# Side-chain changes in a helical minibinder against an Acidobacteriaceae porin

A surface of aromatic and aliphatic side chains, interspersed with charges and exposed backbone, poses a double problem: a binder must bury the nonpolar groups while compensating the polar ones for the water they lose. Such a site, on a porin family protein from Acidobacteriaceae, was the target of a 65-residue minibinder with two helices. Nothing was tested at the bench, and all structures and effects on binding were computed.

Target sequence, possibly one domain of the protein: MHVRTKLAVAVLTALSIFAISSPHSSAQAIPAGRKRGGDLDAFFTYGRARTDFGPVRNNVYTVGGDYMFRYFGLFQPGVNIRYRASTGATVNEPFFGAGVDVRLPVVLHLRPYAVADMGLGSVKQKPSGINDSGTSYIIGGGFDVPVVNRFAARAEFNYQHILLSGGGRSQDLTFTPYSINVGVVYRIR

Starting binder sequence: DMSDDDYKEYFEEMKDVFRRLIAIARRIIARIRRVFPPDDKLGRQMIGILNTKISLLEEAIEALN

This is the structural model for those sequences.
Amino acid sequence: MHVRTKLAVAVLTALSIFAISSPHSSAQAIPAGRKRGGDLDAFFTYGRARTDFGPVRNNVYTVGGDYMFRYFGLFQPGVNIRYRASTGATVNEPFFGAGVDVRLPVVLHLRPYAVADMGLGSVKQKPSGINDSGTSYIIGGGFDVPVVNRFAARAEFNYQHILLSGGGRSQDLTFTPYSINVGVVYRIR
Amino acid sequence: DMSDDDYKEYFEEMKDVFRRLIAIARRIIARIRRVFPPDDKLGRQMIGILNTKISLLEEAIEALN
Repeated sequence: MHVRTKLAVAVLTALSIFAISSPHSSAQAIPAGRKRGGDLDAFFTYGRARTDFGPVRNNVYTVGGDYMFRYFGLFQPGVNIRYRASTGATVNEPFFGAGVDVRLPVVLHLRPYAVADMGLGSVKQKPSGINDSGTSYIIGGGFDVPVVNRFAARAEFNYQHILLSGGGRSQDLTFTPYSINVGVVYRIR
Repeated sequence: DMSDDDYKEYFEEMKDVFRRLIAIARRIIARIRRVFPPDDKLGRQMIGILNTKISLLEEAIEALN
């Protein structure tokens, strides 16, 4: 009960970020008439992650998509899905999940955004060691810079939480990698 | 600038997307149950996460009513 309530609050809080982020919506035109559906974007980023497995940083490759609803005032809420492959010499930490995001008004030619995803994360030590999966969430944010037509550049910082529960003698293991990522966003429609 | 009808339409569109996501999650759960043995840890974890997402989506739909 309490954990589900916290998760529901987290989802509702993510949706509420939209309201906080655009309390000063100026008299914008009614969203471009009655467009159907939202924007659909694909994205790819490369980054470097700090893991809990020593000083060596991992390479992080992320691919995903955003389905954005119509604007609500100055912000644009949406849903997100991603696959994150964190690889390195000592550990691999793949993630697959989905969640919500919000795009904020352009500031200094940048479009800021925030994202919160939940899914399955893994920790696979090399050559041996921990090799398990568990619930994981990612909280992140960054900005997009329009480049040309359907393309934007993206910079994203994210913090990941990986909880490995079970596994024999009842110890839960928690890992909190974080990464800085850069890449591209493509407007499919 | 937005009328009450415009806000209702917007919320209905959001709920429709959430309902579609719930349907997709249920189909994935059914596929996992066909592919993975019933006692497989990874299969159980994936189903658990998907059920949590369904519950959160149902709560989100209710909040938009």

In the starting model, the binder's first helix laid Tyr7, Tyr10, Phe11, Met14, Val17 and Phe18 over the target loop bearing Phe69 and Phe72, while binder Glu13 paired with target Arg70. From the second helix, Ile49, Thr52 and Lys53 met the target strand running from Met118 to Leu120, and binder Lys41 paired with target Asp132. Each design was built on the best one so far, the current lead, and compared with it.

## D6E and Y7E

With D6E and Y7E together, the complex was predicted to form more readily. In the first helix, Asp6 had grazed target Arg70, whereas Glu6 had no lasting partner. Tyr7 had rested against target Phe72, whereas Glu7 only brushed target Val3 and Phe72. The binder also shifted. These lighter contacts did not explain the gain, and neither change could be credited alone. Both were carried forward.

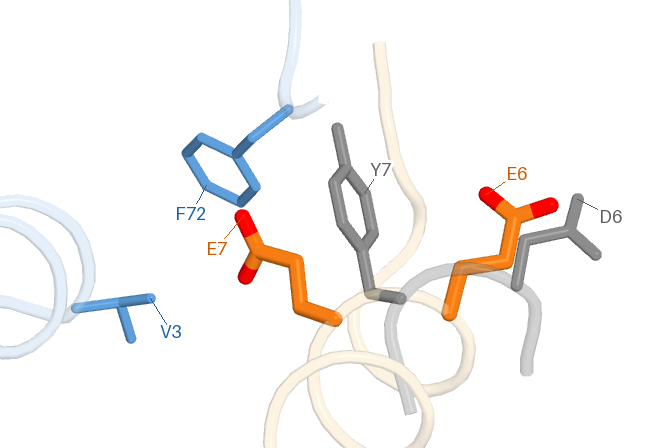
Y7E and D6E are shown with target Val3 and Phe72, with old side chains gray, new ones orange and target residues blue. Here and below, any dashes link polar atoms that lie close in one sampled model; the discussion ignores those that don't recur across predictions.

## Y10H

Y10H was expected to make a far poorer binder than the current lead. Tyr10, in the first helix, had lain against target Arg70 and Phe72 and hydrogen-bonded to the Arg70 backbone. With histidine, the binder could not be placed reliably. The smaller ring probably could not supply the same reach and nonpolar surface, and tyrosine was kept.

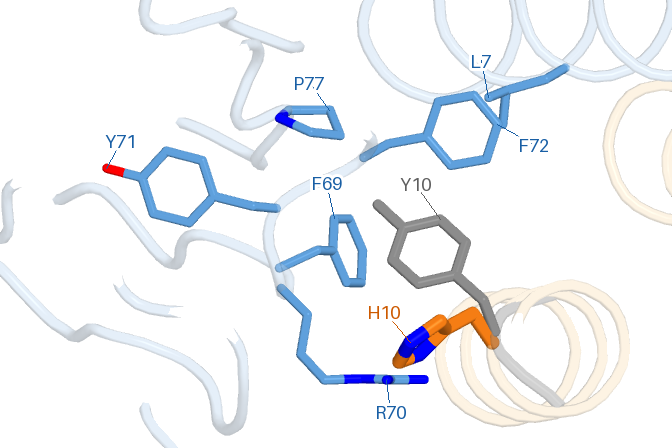
Y10H is overlaid on the earlier pose beside target Phe69, Arg70 and Phe72.

## L57F

The computed outcome for L57F was a loss. Neither residue at this second-helix position touched the target consistently, so the contacts offered no explanation. Leu57 stayed.

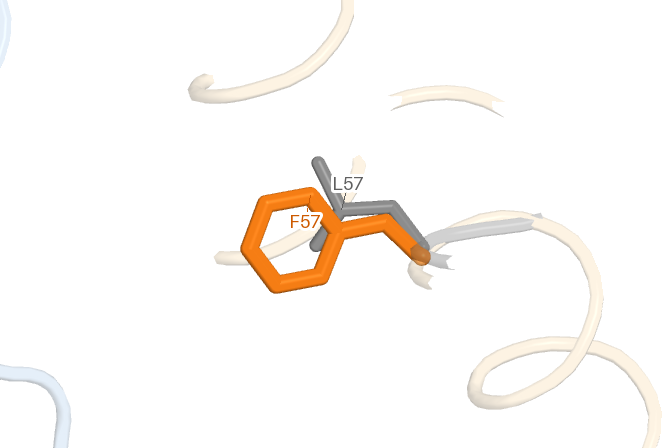
L57F is shown with the old binder overlaid on the new pose and no target residue close enough to draw.

## E7F

Predicted affinity was severely compromised by E7F. Binder Glu7 had only skimmed target Val3 and Phe72, and the variant had no dependable pose. Because tyrosine had been accommodated here at the start, aromatic bulk alone could not account for the loss. Glu7 was retained.

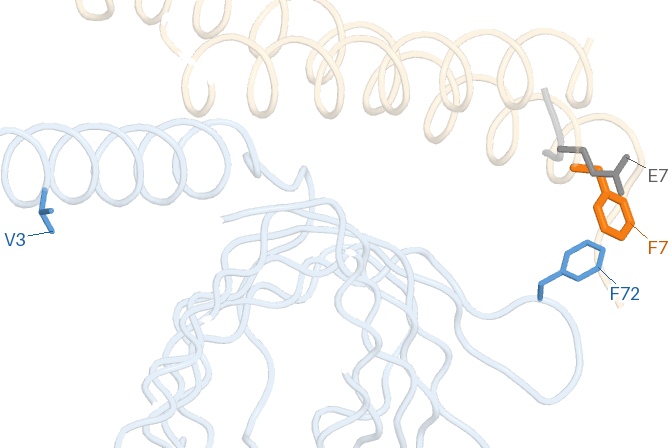
E7F is shown with target Val3 and Phe72.

## L64Y

As for L64Y, the design was modelled as binding far worse. Leu64, near the end of the second helix, had sat against target Ala10, but tyrosine left the binder's placement uncertain. Its larger, more polar side chain may have fitted this small nonpolar contact poorly. The change was dropped.

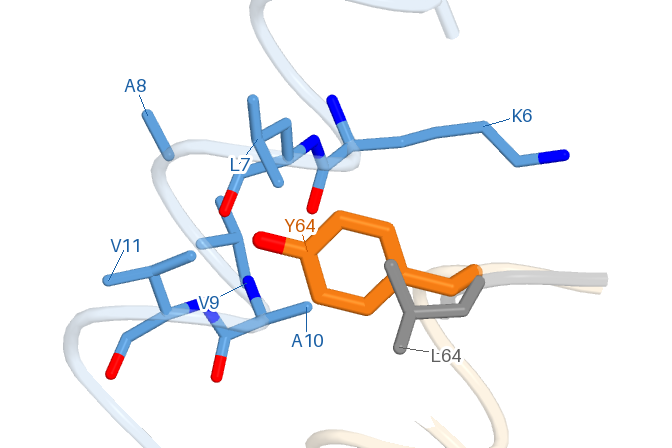
L64Y is overlaid on the earlier pose beside target Lys6 through Val11.

## E9D and A60Q

Judged against the current lead, the design with E9D and A60Q had a much looser predicted hold. In the first helix, Glu9 had lacked a stable target partner, while Ala60 in the second had nestled against target Ala10. No convincing pose emerged afterwards. Glutamine may have crowded the alanine contact, or aspartate may have weakened its helix, but the effects were not separated. Neither change was kept.

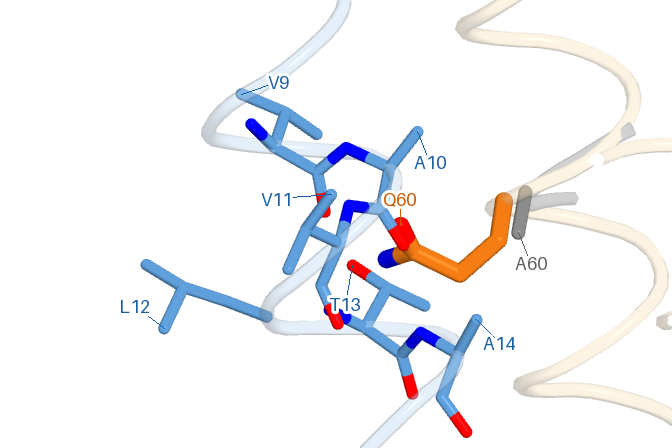
A60Q is overlaid on the earlier pose beside target Val9 through Ala14.

## V17N and I49T

With V17N and I49T, the complex was expected to form far less readily. Binder Val17 had contacted target Phe69, and binder Ile49 had covered target Gly119 and Leu120. The variant could not be positioned with confidence. Adding polarity to the contact faces of both helices plausibly made them costlier to bury, and the pair was discarded.

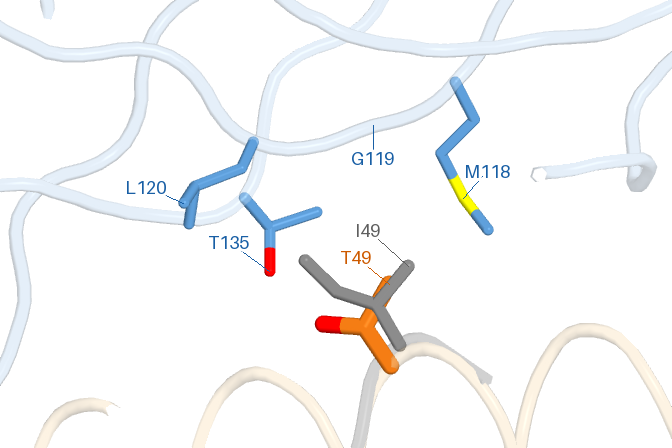
I49T is overlaid on the earlier pose beside target Met118, Gly119, Leu120 and Thr135.

## K41R

K41R gave a better predicted binder than the current lead. Early in the second helix, arginine preserved the lysine's salt bridge to target Asp132 and added a hydrogen bond to the backbone of target Ser165, with a shift in pose. Its broad guanidinium group can serve several acceptors, which apparently outweighed the like charge of nearby target Arg169. Arg41 was carried forward.

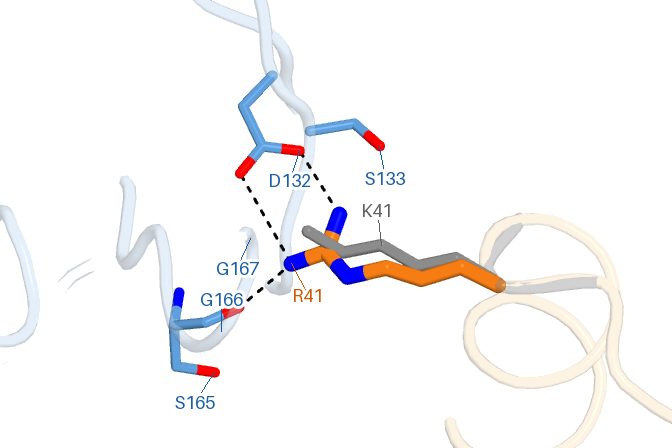
K41R is shown near target Asp132 and Ser165, with the old binder overlaid on the new pose.

## L50V

Against the updated lead, the modelled outcome for L50V was a loss. Neither side chain engaged the target persistently, although the pose moved. Valine's lower helix propensity may have unsettled the second helix, but the contacts gave no direct answer. Leu50 remained.

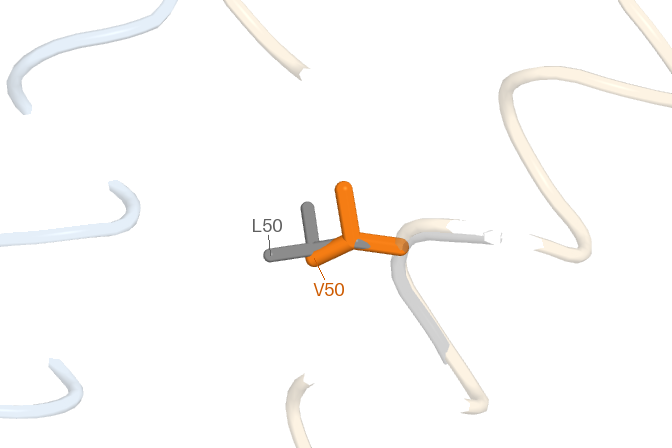
L50V is shown with the old binder overlaid on the new pose and no target residue within drawing range.

## K53H

Predicted affinity was greatly improved by K53H. In the second helix, Lys53 had hydrogen-bonded to the backbone of target Ala98 and Met118 while leaning on Met118. Histidine maintained these interactions and also settled against Ala98 as the binder shifted. Its compact ring probably offered closer packing with less charge to bury. His53 joined the current lead.

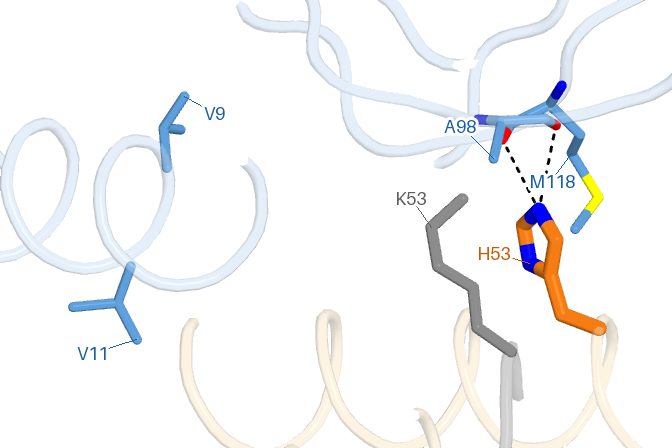
K53H is shown with target Val9, Val11, Ala98 and Met118.

## I49T

As for I49T alone, the design was predicted to bind worse. Threonine kept the isoleucine's contact with target Gly119 but lost Leu120, and in the shifted pose binder Gln45 came to rest on target Ser133. That addition apparently did not repay the lost hydrophobic contact, so Ile49 stayed.

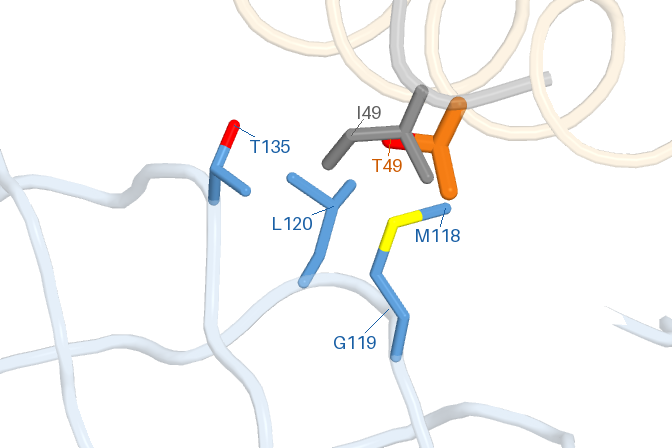
I49T is shown with target Met118, Gly119, Leu120 and Thr135.

## L42M

The computed hold of the L42M design was about as firm as that of the current lead. Leu42, in the second helix, had lain against target Thr5, whereas methionine just reached target Ser133. This suggested that the Thr5 contact was not critical, but the change was not adopted.

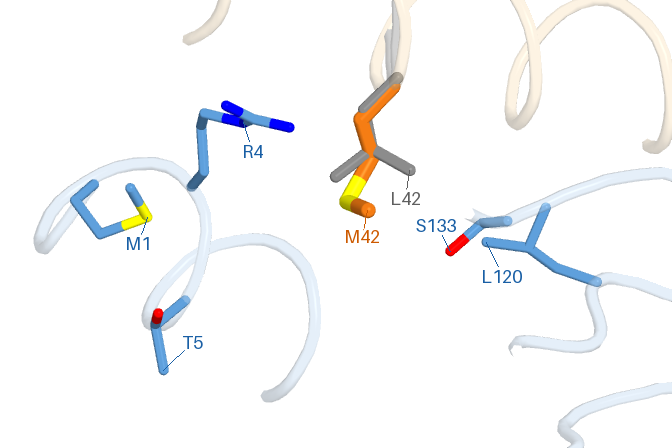
L42M is shown with target Arg4, Thr5, Leu120 and Ser133.

## M46L and H53W

With M46L and H53W, the complex was predicted to form much less readily. In the second helix, position 46 exchanged target Ala8 for Leu120. Trp53 spread over target Gly97, Ala98 and Met118, keeping the backbone hydrogen bond to Met118 but losing that to Ala98. Tryptophan lacks histidine's second ring nitrogen, which may have mattered, although M46L could also have contributed. Both were set aside.

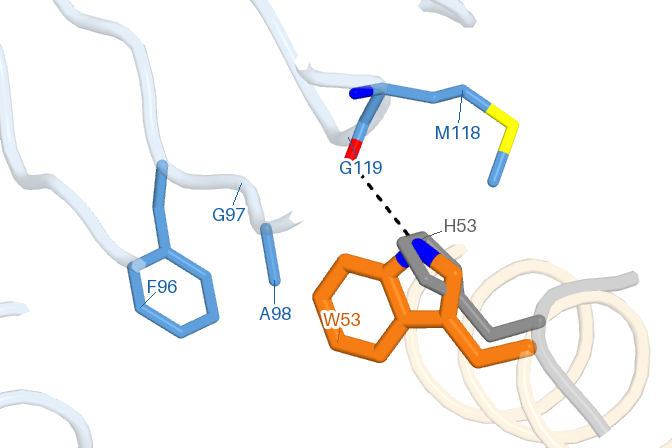
H53W is shown with target Phe96, Gly97, Ala98 and Met118.

## R41Y

R41Y was expected to give a poorer binder than the current lead. Tyrosine retained the hydrogen bond to the backbone of target Ser165 but gave up the salt bridge to target Asp132. A neutral donor seemed to replace only part of arginine's role, and Arg41 was kept.

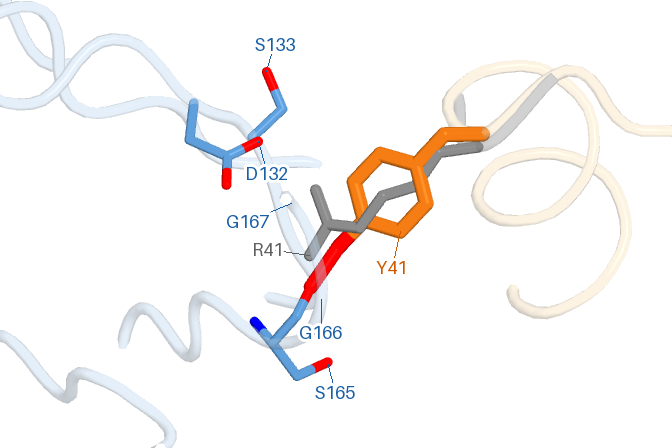
R41Y is shown with target Asp132, Ser133 and Ser165.

## D1Q

The predicted outcome for D1Q was essentially a draw. At the binder's amino terminus, neither aspartate nor glutamine held a lasting target contact, consistent with little effect despite a shift in pose. Asp1 remained.

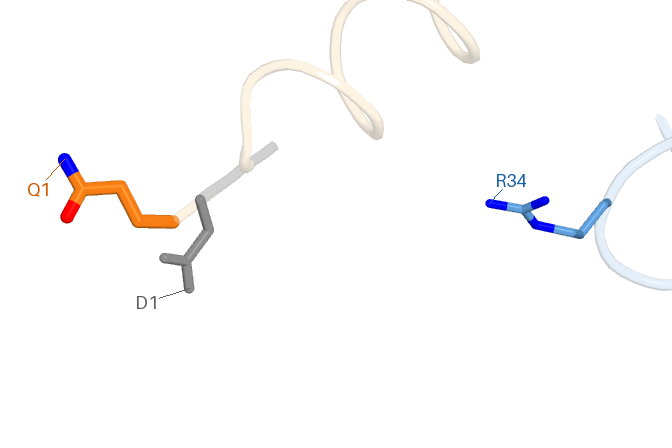
D1Q is shown with target Arg34.

## R41S

Computed affinity was heavily compromised by R41S. The binder's links from this position to target Asp132 and Ser165 disappeared, and it adopted a different pose. Short, uncharged serine presumably could neither pair with the carboxylate nor reach the backbone. Arginine was again retained.

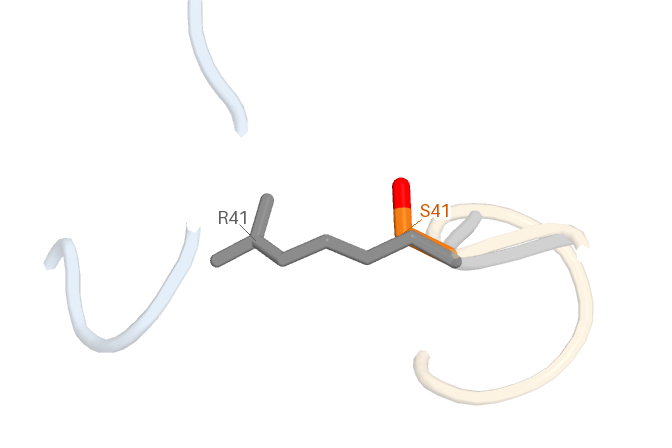
R41S is shown with the old binder overlaid on the new pose and no target residue near enough to appear.

## I28H

As for I28H, the design was modelled as binding about as well as before. Ile28, in the first helix, had contacted target Leu15, whereas histidine met target Thr13 and Ser16, hydrogen-bonding to the latter. As the pose shifted, binder Ile24 gained contact with target Ile20, and binder Phe36 with target Lys6 and Val9. Gains and losses apparently balanced, and the change was not kept.

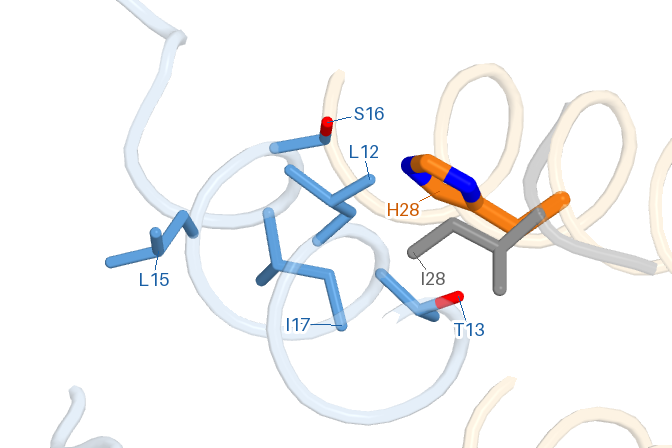
I28H is shown with target Thr13, Leu15 and Ser16.

## The resulting design and the preferences of the site

The best design carried D6E, Y7E, K41R and K53H. It was predicted to bind far better than the start, through a confidently modelled interface.

Final binder sequence: DMSDDEEKEYFEEMKDVFRRLIAIARRIIARIRRVFPPDDRLGRQMIGILNTHISLLEEAIEALN

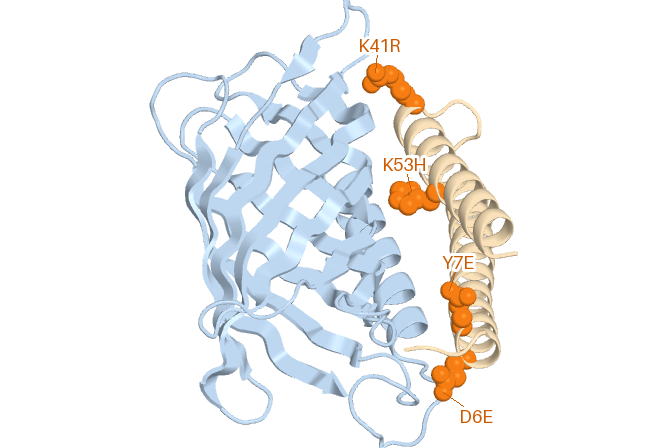
The final complex is shown with the target pale blue, the binder pale orange and side chains that differ from the start as orange spheres.

The predictions favored a nonpolar binder face supplemented by polar groups that reached the target backbone. In the first helix, Tyr10, Phe11, Met14, Val17 and Phe18 covered the target's Phe69 and Phe72, with Glu13 opposite target Arg70. Of these binder positions, only 10 was varied alone, and tyrosine was strongly preferred to histidine. In the second helix, the models favored arginine at 41 to link target Asp132 and Ser165, hydrophobic isoleucine at 49 to reach target Leu120, and histidine at 53 to combine packing with backbone bonds to target Ala98 and Met118. Glutamates at binder positions 6 and 7 were favored as a pair, for unclear reasons.

The predictions argued against removing the binder's charge at 41, adding polarity at 49, or introducing Phe7 or Tyr64. Asn17, Gln60 and Trp53 were suspect only as members of paired changes. Binder positions 1, 28 and 42 tolerated the replacements tried, whereas Leu50 and Leu57 were better preserved even though neither consistently touched the target.